An antibody Fv against ACP phosphodiesterase, one mutation set at a time

The target is ACP phosphodiesterase from a cyanobacterium, possibly one domain of it. The binder is an antibody Fv, a heavy-chain and a light-chain variable domain. Residues are numbered sequentially along each chain shown.

Target sequence: MNYLAHLYLSDGSPESMIGNLLGDFRKGLCEAQYSSAIRQGIVLHQQVDIFTDTHAIVRRSKQRMSPKFRRFAGIMLDVLYDHFLSKHWADYSQESLREFIDRAYDILLTHQAILPPLLQRAVPVMVDQDWLYSYRDLAGVDLTLRRIARRFKRETPLAQAIEELQNHYPALEADFQAFFPLLVQWVQEQPSEMTQNPTDNVHLS
Starting binder: VH: EVQLVESGGVLVKPGGSLKLSCAASGFKLEDSYNSWVRQTPEKRLEWVATISISNGRIYYTDDVKGRFTVSRDNARNNLFLQMSHLRSEDTGIYYCSRRERGPKKDFWGRGTTLTVSS VL: DIQMTQSPTSLSVSVGETVTITCRISENIFDGLAWYQQKEGKSPQLLVYAADNLADGVPSRFSGSGSGTQYSLKINSLQSEDFGNYYCQHMGASIGTFGGGTKVEIK

This is the structural model for those sequences.
Amino acid sequence: MNYLAHLYLSDGSPESMIGNLLGDFRKGLCEAQYSSAIRQGIVLHQQVDIFTDTHAIVRRSKQRMSPKFRRFAGIMLDVLYDHFLSKHWADYSQESLREFIDRAYDILLTHQAILPPLLQRAVPVMVDQDWLYSYRDLAGVDLTLRRIARRFKRETPLAQAIEELQNHYPALEADFQAFFPLLVQWVQEQPSEMTQNPTDNVHLS
Amino acid sequence: EVQLVESGGVLVKPGGSLKLSCAASGFKLEDSYNSWVRQTPEKRLEWVATISISNGRIYYTDDVKGRFTVSRDNARNNLFLQMSHLRSEDTGIYYCSRRERGPKKDFWGRGTTLTVSS
Amino acid sequence: DIQMTQSPTSLSVSVGETVTITCRISENIFDGLAWYQQKEGKSPQLLVYAADNLADGVPSRFSGSGSGTQYSLKINSLQSEDFGNYYCQHMGASIGTFGGGTKVEIK
């Protein structure tokens, strides 16, 4: 899962959202400086990734990629599943996608100083370029994959991955629609050390 | 049609004060990032200030903090730059600009010229 | 603070030549870089955003590239209307630092 899904699966508090984003930035992270609520978000992020990566439906989605892209299938699907979440957002929240993303951006900018240095630099660009909202379009998916591809020292097929995703789009969408409700339910069933998880706004129609 | 028209640029003595205006039409200022950018006589572009979409947060370059204030009148669709303690280094053409989230296109006014000279 | 170094400061070129302008930034800006063109007597106009995306209406002879701390603008087969000043800009939330500019003039 990518940024949007992890933010969505948080408990809606600023601390949970921050913790769920920090899960991708664990290298060199000093967790002792963070509150218990933030650390719980980091743990949830990891549990979501484990559940997702080991799930039979997600493995099926990865196997749809041609041999050229097999080593990058995880990255490609992380971005594409955020696109499907954006597309089907009304099935999962009463809050509009625009409102949710704006609230997440405000939380990140307000707490910028406590974020790891890499994330402190990335958040202003993420907000300015509207990364999270851009996922709703395949053009935004393509941009994101090309941005990731430029981080590799050697040329990778990721820069041309959008056509591969388009070729399998209906099947990958069906996989997401089968998988994501299971992930949402699994997250809601996870034990909390505290009994303060007001997660009432999810609808599975 | 999107338009931005700056006005109020004049000759001012050092230490003086001035208010620049930017009248916008064809879009709502509050739905975009609104910025002031100045161009020095040497043709350098210098970002001055921005009012953000989210919560109306206002950001200034360090050079102008405490001297310049941005405000916006949403009802009249006007952006303002109130300047005080003007210096010769503030001389230039002042543009207002409008930028959407995830900028695919931006719009700049024609600029208004401020000269700070004794 | 982010420091931006734009090079060259000026170019003297003929129509049909290929031009490359470079912008180096003191830290990783995550492709939050734009390129602007300013013709004499005009306001700046956006050419490229997010490092390599052409703005609406920009001819395909323009291209942006780069990542991290180094970015380039390329003009293939320069046309007479392409003479003017070019600027890179770091764009992040509400902060927008500009490079020093590059004057592209007729040889």

All structures here are computed models, and the direction of every binding change is likewise a computational prediction that no measurement has confirmed.

The site is mostly helical and chemically mixed. The target offers acidic residues (Asp102, Asp106, Asp128, Asp130), basic ones (Arg98, Arg121, Arg150) and greasy ones (Leu118, Ala122, Val125, Trp131). In the starting model, the heavy chain brings arginines to the acidic side, while the light chain sets Phe30 against the greasy patch and acidic residues near the target's arginines. Each trial below is compared with the running best.

Trial 1. The mutation is light-chain F30I, in CDR-L1. Phe30 lies against the target's Leu118, Arg121, Ala122 and Trp131. The F30I variant is predicted to bind the target worse, so Phe30 stays. Ile30 still meets Leu118, Ala122 and Trp131 but loses Arg121, and light-chain Glu27 also stops resting on that arginine, though its salt bridge remains. The likely reason is that isoleucine lacks the broad aromatic ring.

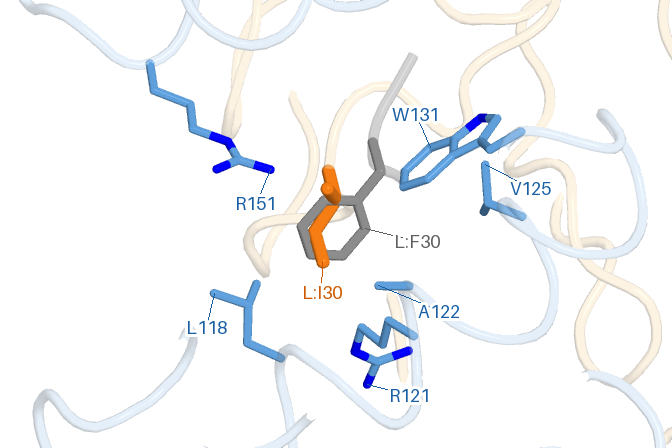
Light-chain F30I, with the old side chain in gray, the new one in orange and the target's Leu118, Arg121, Ala122, Val125, Trp131 and Arg151 in blue. Here and below, any dashes link polar atoms that lie close in one sampled model; the description keeps to bonds found in a majority of the models.

Trial 2. The mutation is heavy-chain P103A, in CDR-H3. Pro103 sits near the target's Asp128 without a firm contact. As a result of P103A, affinity toward the target is predicted to be gained, and Ala103 joins the running best. Yet Ala103 sits much as proline did, and neighboring Arg101 even loses its packing against Asp130. The contacts don't explain the gain.

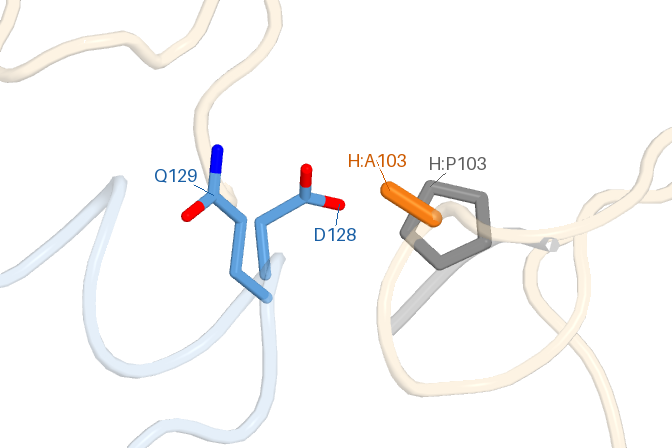
Heavy-chain P103A beside the target's Asp128 and Gln129.

Trial 3. Three light-chain mutations come together: E27M in CDR-L1, A50P in CDR-L2 and S94Y in CDR-L3. Glu27 forms a salt bridge with the target's Arg121; Ala50 lies near Gln129 and Arg150, and Ser94 near Pro124, both loosely. Put simply, E27M, A50P and S94Y are predicted to make this binder stick to the target less tightly, and none is kept. Tyr94 gains a hydrogen bond to Gln112 and rests on Pro124, while Pro50 touches Gln129. Met27 still covers Arg121 but, being uncharged, cannot keep the salt bridge, which may outweigh those gains. The backbone hydrogen bond from light-chain Asp31 to Gln129 also disappears.

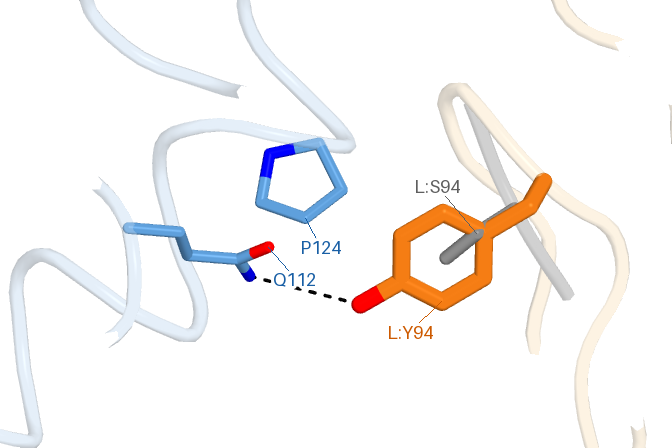
Light-chain S94Y beside the target's Gln112 and Pro124.

Trial 4. The mutation is heavy-chain R101L, in CDR-H3. Arg101 forms a salt bridge with the target's Asp102 and lies against Arg98, despite their like charges. The R101L variant is predicted to bind the target far worse, and Arg101 stays. The model gives no trustworthy placement for Leu101, so its contacts can't be read. Still, leucine has no charge to offer Asp102, a probable part of the loss.

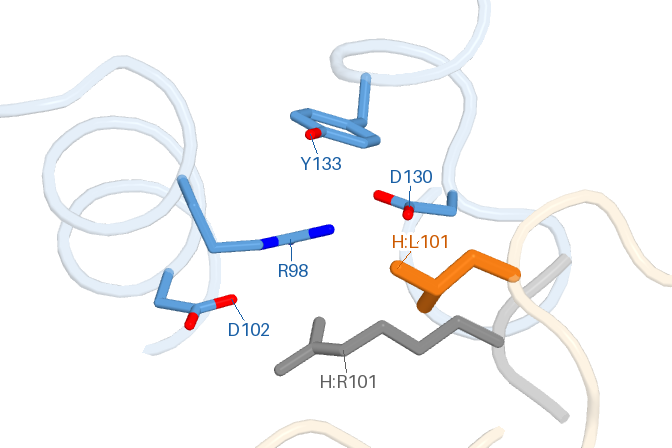
Heavy-chain R101L beside the target's Arg98, Asp102, Asp130 and Tyr133.

Trial 5. The mutation is light-chain G92S, in CDR-L3. Gly92 passes close to the target's Pro124, Val125 and Asp128 without settling on any. As a result of G92S, affinity toward the target is predicted to be gained, and Ser92 enters the running best. The serine now rests against Pro124 and Val125. Glycine has no side chain, so the small added surface may be what helps.

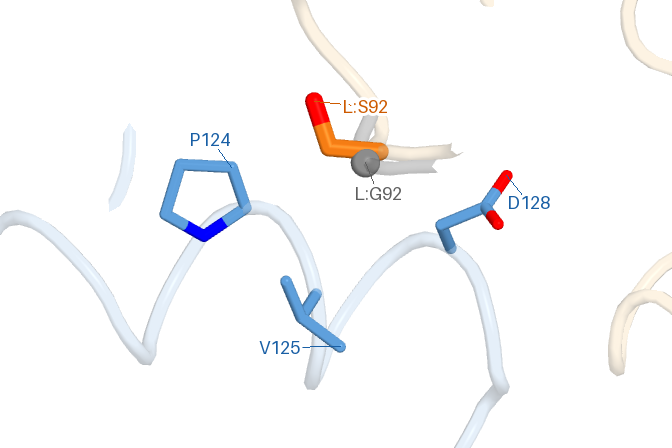
Light-chain G92S beside the target's Pro124, Val125 and Asp128.

Trial 6. The mutation is heavy-chain G102N, in CDR-H3. Gly102 meets the target through a hydrogen bond between its backbone and that of Asp128. Put simply, G102N is predicted to make this binder stick to the target just as before, and the running best keeps glycine. Asn102 retains the backbone bond and adds contact with Gln129, while Arg101 regains Asp130. Why these extras bring no predicted benefit is not evident from the contacts.

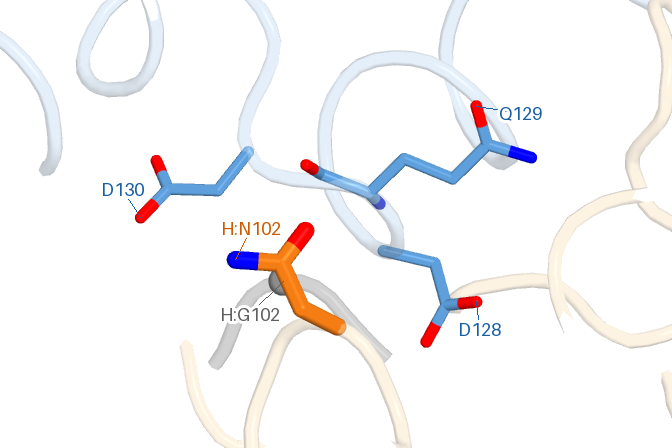
Heavy-chain G102N beside the target's Asp128, Gln129 and Asp130.

Trial 7. Three mutations come together: heavy-chain Y33F in CDR-H1, heavy-chain I53P in CDR-H2 and light-chain M91V in CDR-L3. Tyr33 lies against the target's Asp128, Ile53 has no steady contact, and Met91 is only loosely near Val125 and Asp128. The Y33F, I53P and M91V variant is predicted to bind the target better, and all three are carried forward. Phe33 now reaches Val127 as well as Asp128, a plausible match of greasy surfaces. Pro53 still touches nothing steadily, and Val91 stays loosely near Asp128. The trial cannot say which mutation matters.

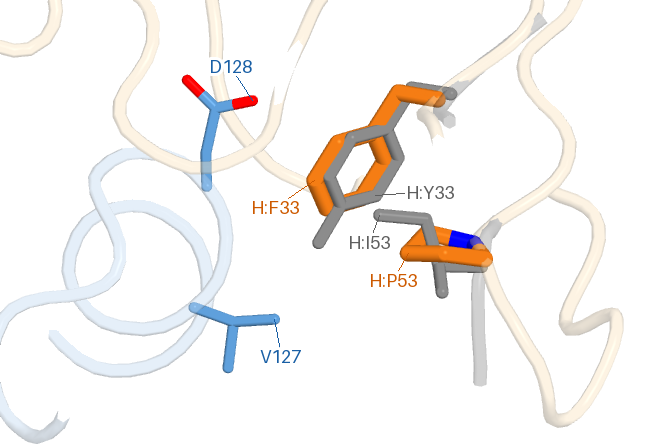
Heavy-chain Y33F and I53P beside the target's Val127 and Asp128.

Trial 8. Three heavy-chain mutations come together: R57Y and Y59L in CDR-H2, and R101K in CDR-H3. Arg57 forms a salt bridge with the target's Asp106, hydrogen-bonds to that residue's backbone and to Thr110, and lies on Leu109. Tyr59 is loosely near Leu109, and Arg101 pairs with Asp102 while covering Arg98 and Asp130. As a result of R57Y, Y59L and R101K, affinity toward the target is predicted to be lost by a wide margin, and none is kept. Lys101 keeps its salt bridge but not the surrounding packing. Tyr57 holds nothing firmly, and Leu59 has no steady contact. Losing the charge that paired with Asp106 is a likely contributor, though the mutations can't be separated.

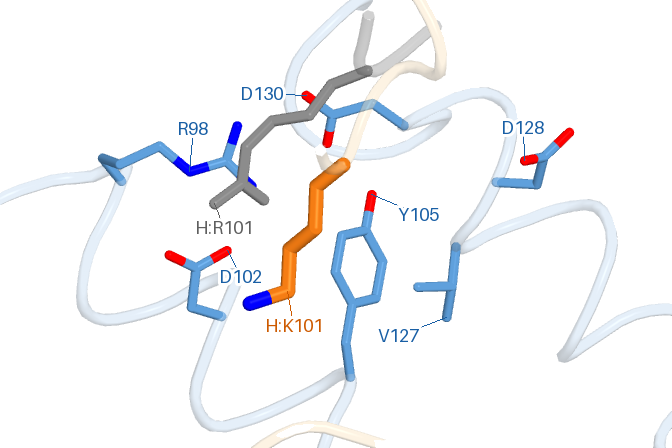
Heavy-chain R101K beside the target's Arg98, Asp102, Tyr105, Val127, Asp128 and Asp130.

Trial 9. The mutations are heavy-chain R57L and I58T, in CDR-H2, and light-chain S94D, in CDR-L3. Arg57 makes the Asp106, Leu109 and Thr110 contacts just described; Ile58 has no steady contact, and Ser94 is loosely near Pro124. Put simply, R57L, I58T and S94D are predicted to make this binder stick to the target much less tightly, so the running best is unchanged. Leu57 keeps only Leu109, as expected of a greasy side chain that cannot pair with Asp106. Thr58 and Asp94 touch nothing steadily, and light-chain Ser92 and Ala93 lose their hold on Pro124.

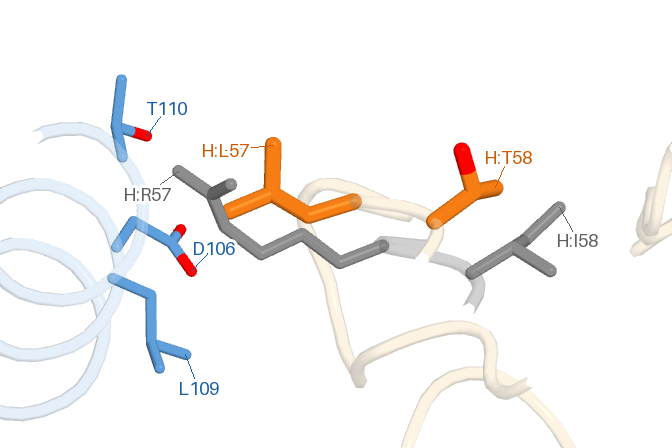
Heavy-chain R57L and I58T beside the target's Asp106, Leu109 and Thr110.

Trial 10. Three light-chain mutations come together: F30W and G32M in CDR-L1, and S94L in CDR-L3. Phe30 lies against the target's Leu118, Arg121 and Ala122; Gly32 is loosely near Val125 and Gln129, and Ser94 near Pro124. The F30W, G32M and S94L variant is predicted to bind the target far worse, and it is set aside. The model cannot place the new side chains reliably. Each is bulkier than the one it replaces, so crowding is possible, but no single mutation can be blamed.

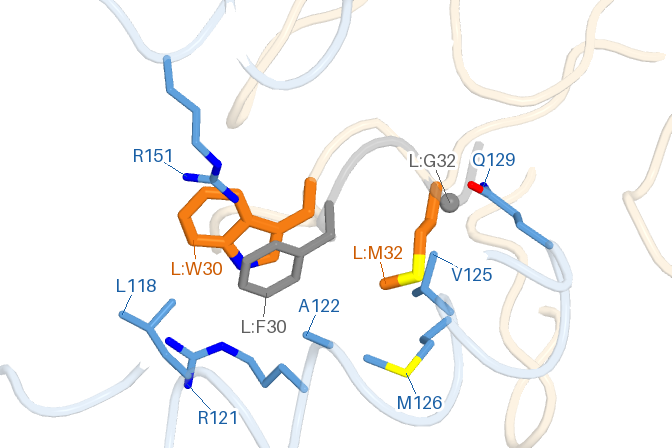
Light-chain F30W and G32M, laid onto the earlier design's pose, beside the target's Leu118, Arg121, Ala122, Val125, Met126, Gln129 and Arg151.

Trial 11. The mutations are heavy-chain R57K in CDR-H2, light-chain F30L in CDR-L1 and light-chain A50I in CDR-L2. Arg57 grips Asp106 and Thr110, Phe30 covers Leu118, Arg121 and Ala122, and Ala50 is loosely near Gln129. As a result of R57K, F30L and A50I, affinity toward the target is predicted to be lost, and all three are dropped. Lys57 makes no steady contact, Leu30 keeps only Ala122, and Ile50 gains Gln129. Lysine is positive too, so charge alone does not seem enough to replace Arg57.

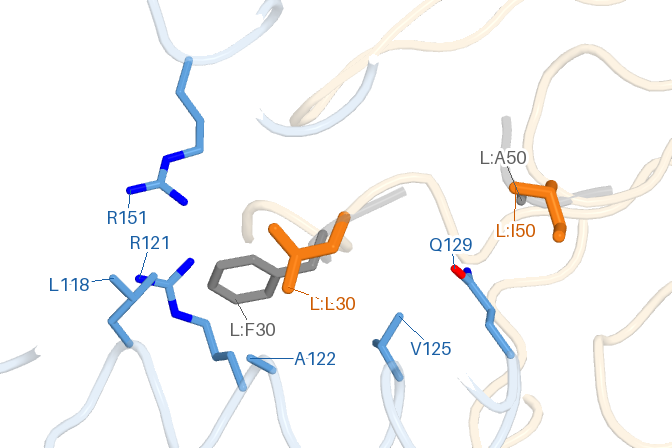
Light-chain F30L and A50I beside the target's Leu118, Arg121, Ala122, Val125, Gln129 and Arg151.

Trial 12. The mutations are heavy-chain R57E in CDR-H2, with light-chain N28M and F30I in CDR-L1. Arg57 and Phe30 hold the contacts already described, and Asn28 is loosely near the target's Arg121. Put simply, R57E, N28M and F30I are predicted to make this binder stick to the target far less tightly, and the running best stands. None of the new side chains can be placed with confidence. Glutamate would bring negative charge toward Asp106, so repulsion is a reasonable suspicion.

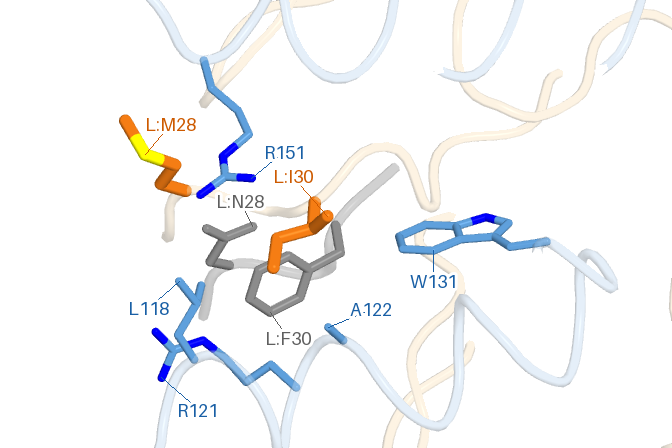
Light-chain F30I and N28M beside the target's Leu118, Arg121, Ala122, Trp131 and Arg151.

Trial 13. The mutation is light-chain S92K, in CDR-L3. Ser92 rests against the target's Pro124 and Val125. The S92K variant is predicted to bind the target far worse, and Ser92 stays. Lys92 is left only loosely near Pro124. Heavy-chain Arg57 also loses its hydrogen bond to the Asp106 backbone, and light-chain Ala93 loses Val127. A long, charged side chain is probably a poor match for this proline and valine surface.

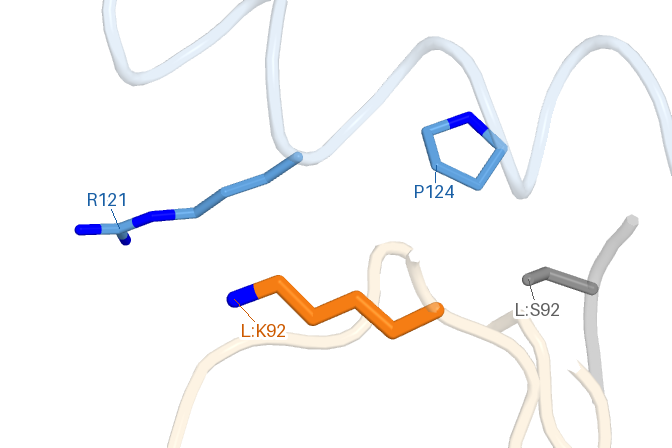
Light-chain S92K, with the old binder laid onto the new pose, beside the target's Arg121 and Pro124.

Trial 14. The mutations are heavy-chain S54R in CDR-H2, light-chain G32T in CDR-L1 and light-chain D52G in CDR-L2. Ser54 is loosely near the target's Asp102, Gly32 near Val125 and Gln129, and Asp52 forms a salt bridge with Arg150. As a result of S54R, G32T and D52G, affinity toward the target is predicted to be lost heavily, and none is retained. Arg54 gains no firm contact, while Thr32 settles on Val125. Gly52 has no side chain to pair with Arg150, a likely part of the cost.

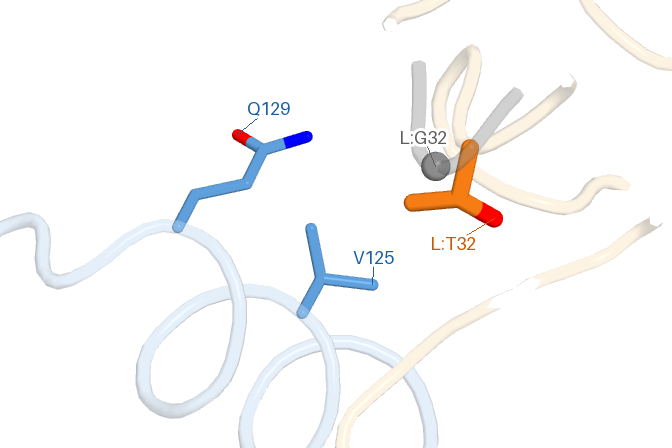
Light-chain G32T beside the target's Val125 and Gln129.

Trial 15. The mutation is light-chain S92T, in CDR-L3. Ser92 lies on the target's Pro124 and Val125. Put simply, S92T is predicted to make this binder stick to the target just as before, and serine is kept. Thr92 rests on the same two residues, and Phe30 also touches Val125. Threonine is a small, polar relative of serine, which fits the lack of change.

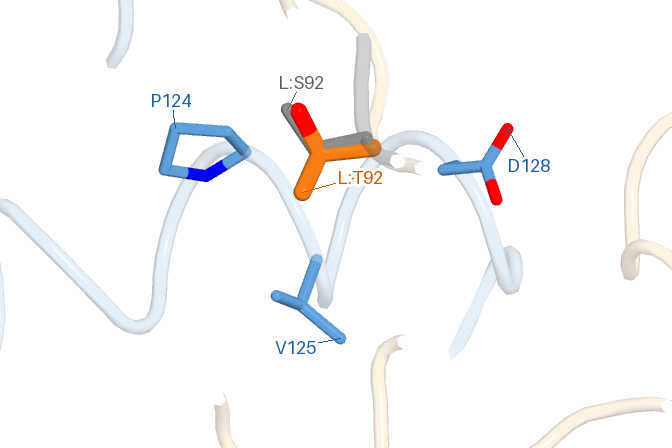
Light-chain S92T beside the target's Pro124, Val125 and Asp128.

Trial 16. The mutation is heavy-chain F33D, in CDR-H1. Phe33 lies against the target's Val127 and Asp128. The F33D variant is predicted to bind the target worse, and Phe33 stays. Asp33 abandons that packing and puts a negative charge close to Asp128, where repulsion is likely. Arg101 shifts onto Val127 and Asp128, giving up its salt bridge with Asp102.

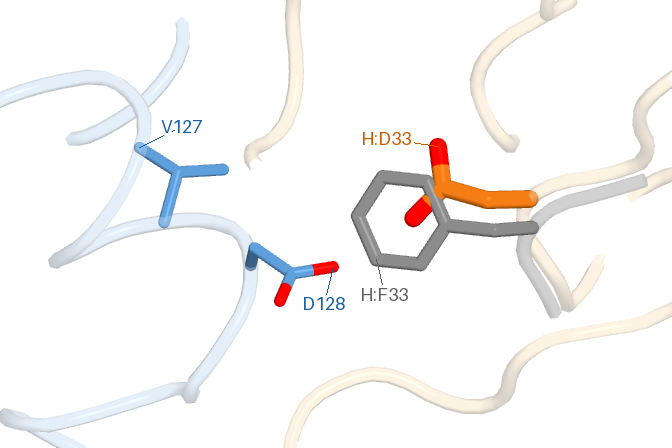
Heavy-chain F33D beside the target's Val127 and Asp128.

The overall best is the running best from trial 7, carrying heavy-chain Y33F, I53P and P103A with light-chain M91V and G92S. It is predicted to bind far better than the starting design.

Final binder: VH: EVQLVESGGVLVKPGGSLKLSCAASGFKLEDSFNSWVRQTPEKRLEWVATISPSNGRIYYTDDVKGRFTVSRDNARNNLFLQMSHLRSEDTGIYYCSRRERGAKKDFWGRGTTLTVSS VL: DIQMTQSPTSLSVSVGETVTITCRISENIFDGLAWYQQKEGKSPQLLVYAADNLADGVPSRFSGSGSGTQYSLKINSLQSEDFGNYYCQHVSASIGTFGGGTKVEIK

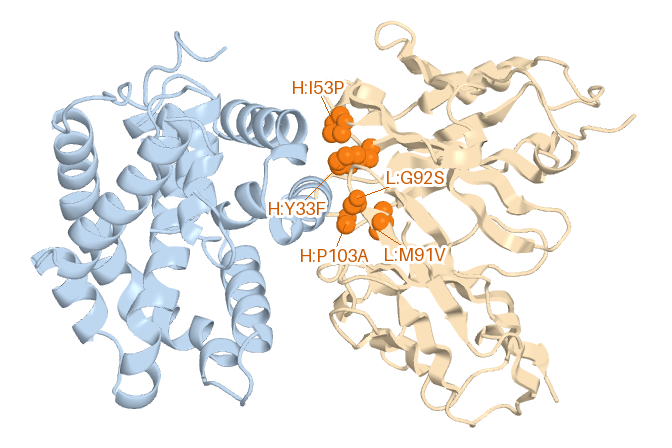
The whole final complex, with the target in pale blue, the binder in pale orange and the side chains that differ from the start as orange spheres.

What does this target want from a binder? On the heavy chain, the predictions favor arginine at 101, near Asp102: leucine alone is far worse, and lysine fails in company. They also favor arginine at 57, facing Asp106; tyrosine, leucine, lysine and glutamate all appear in losing sets, though never alone. Position 33 favors an aromatic residue over aspartate, with phenylalanine's edge over tyrosine seen only in a combined trial. Alanine is preferred to proline at 103, for reasons the contacts don't show, and position 102 tolerates glycine or asparagine.

On the light chain, phenylalanine is favored at 30. Isoleucine alone is worse, and leucine and tryptophan fail only in combinations. Position 92 wants something small and polar, serine or threonine, rather than lysine. Acidic residues at 27 and 52 look worth keeping opposite Arg121 and Arg150, but their replacements were never tested alone. Positions 28, 32, 50 and 94 remain unresolved for the same reason, as do the separate contributions of Pro53 and Val91. Above all, the predictions advise against giving up positive charge beside the target's aspartates or placing negative charge there.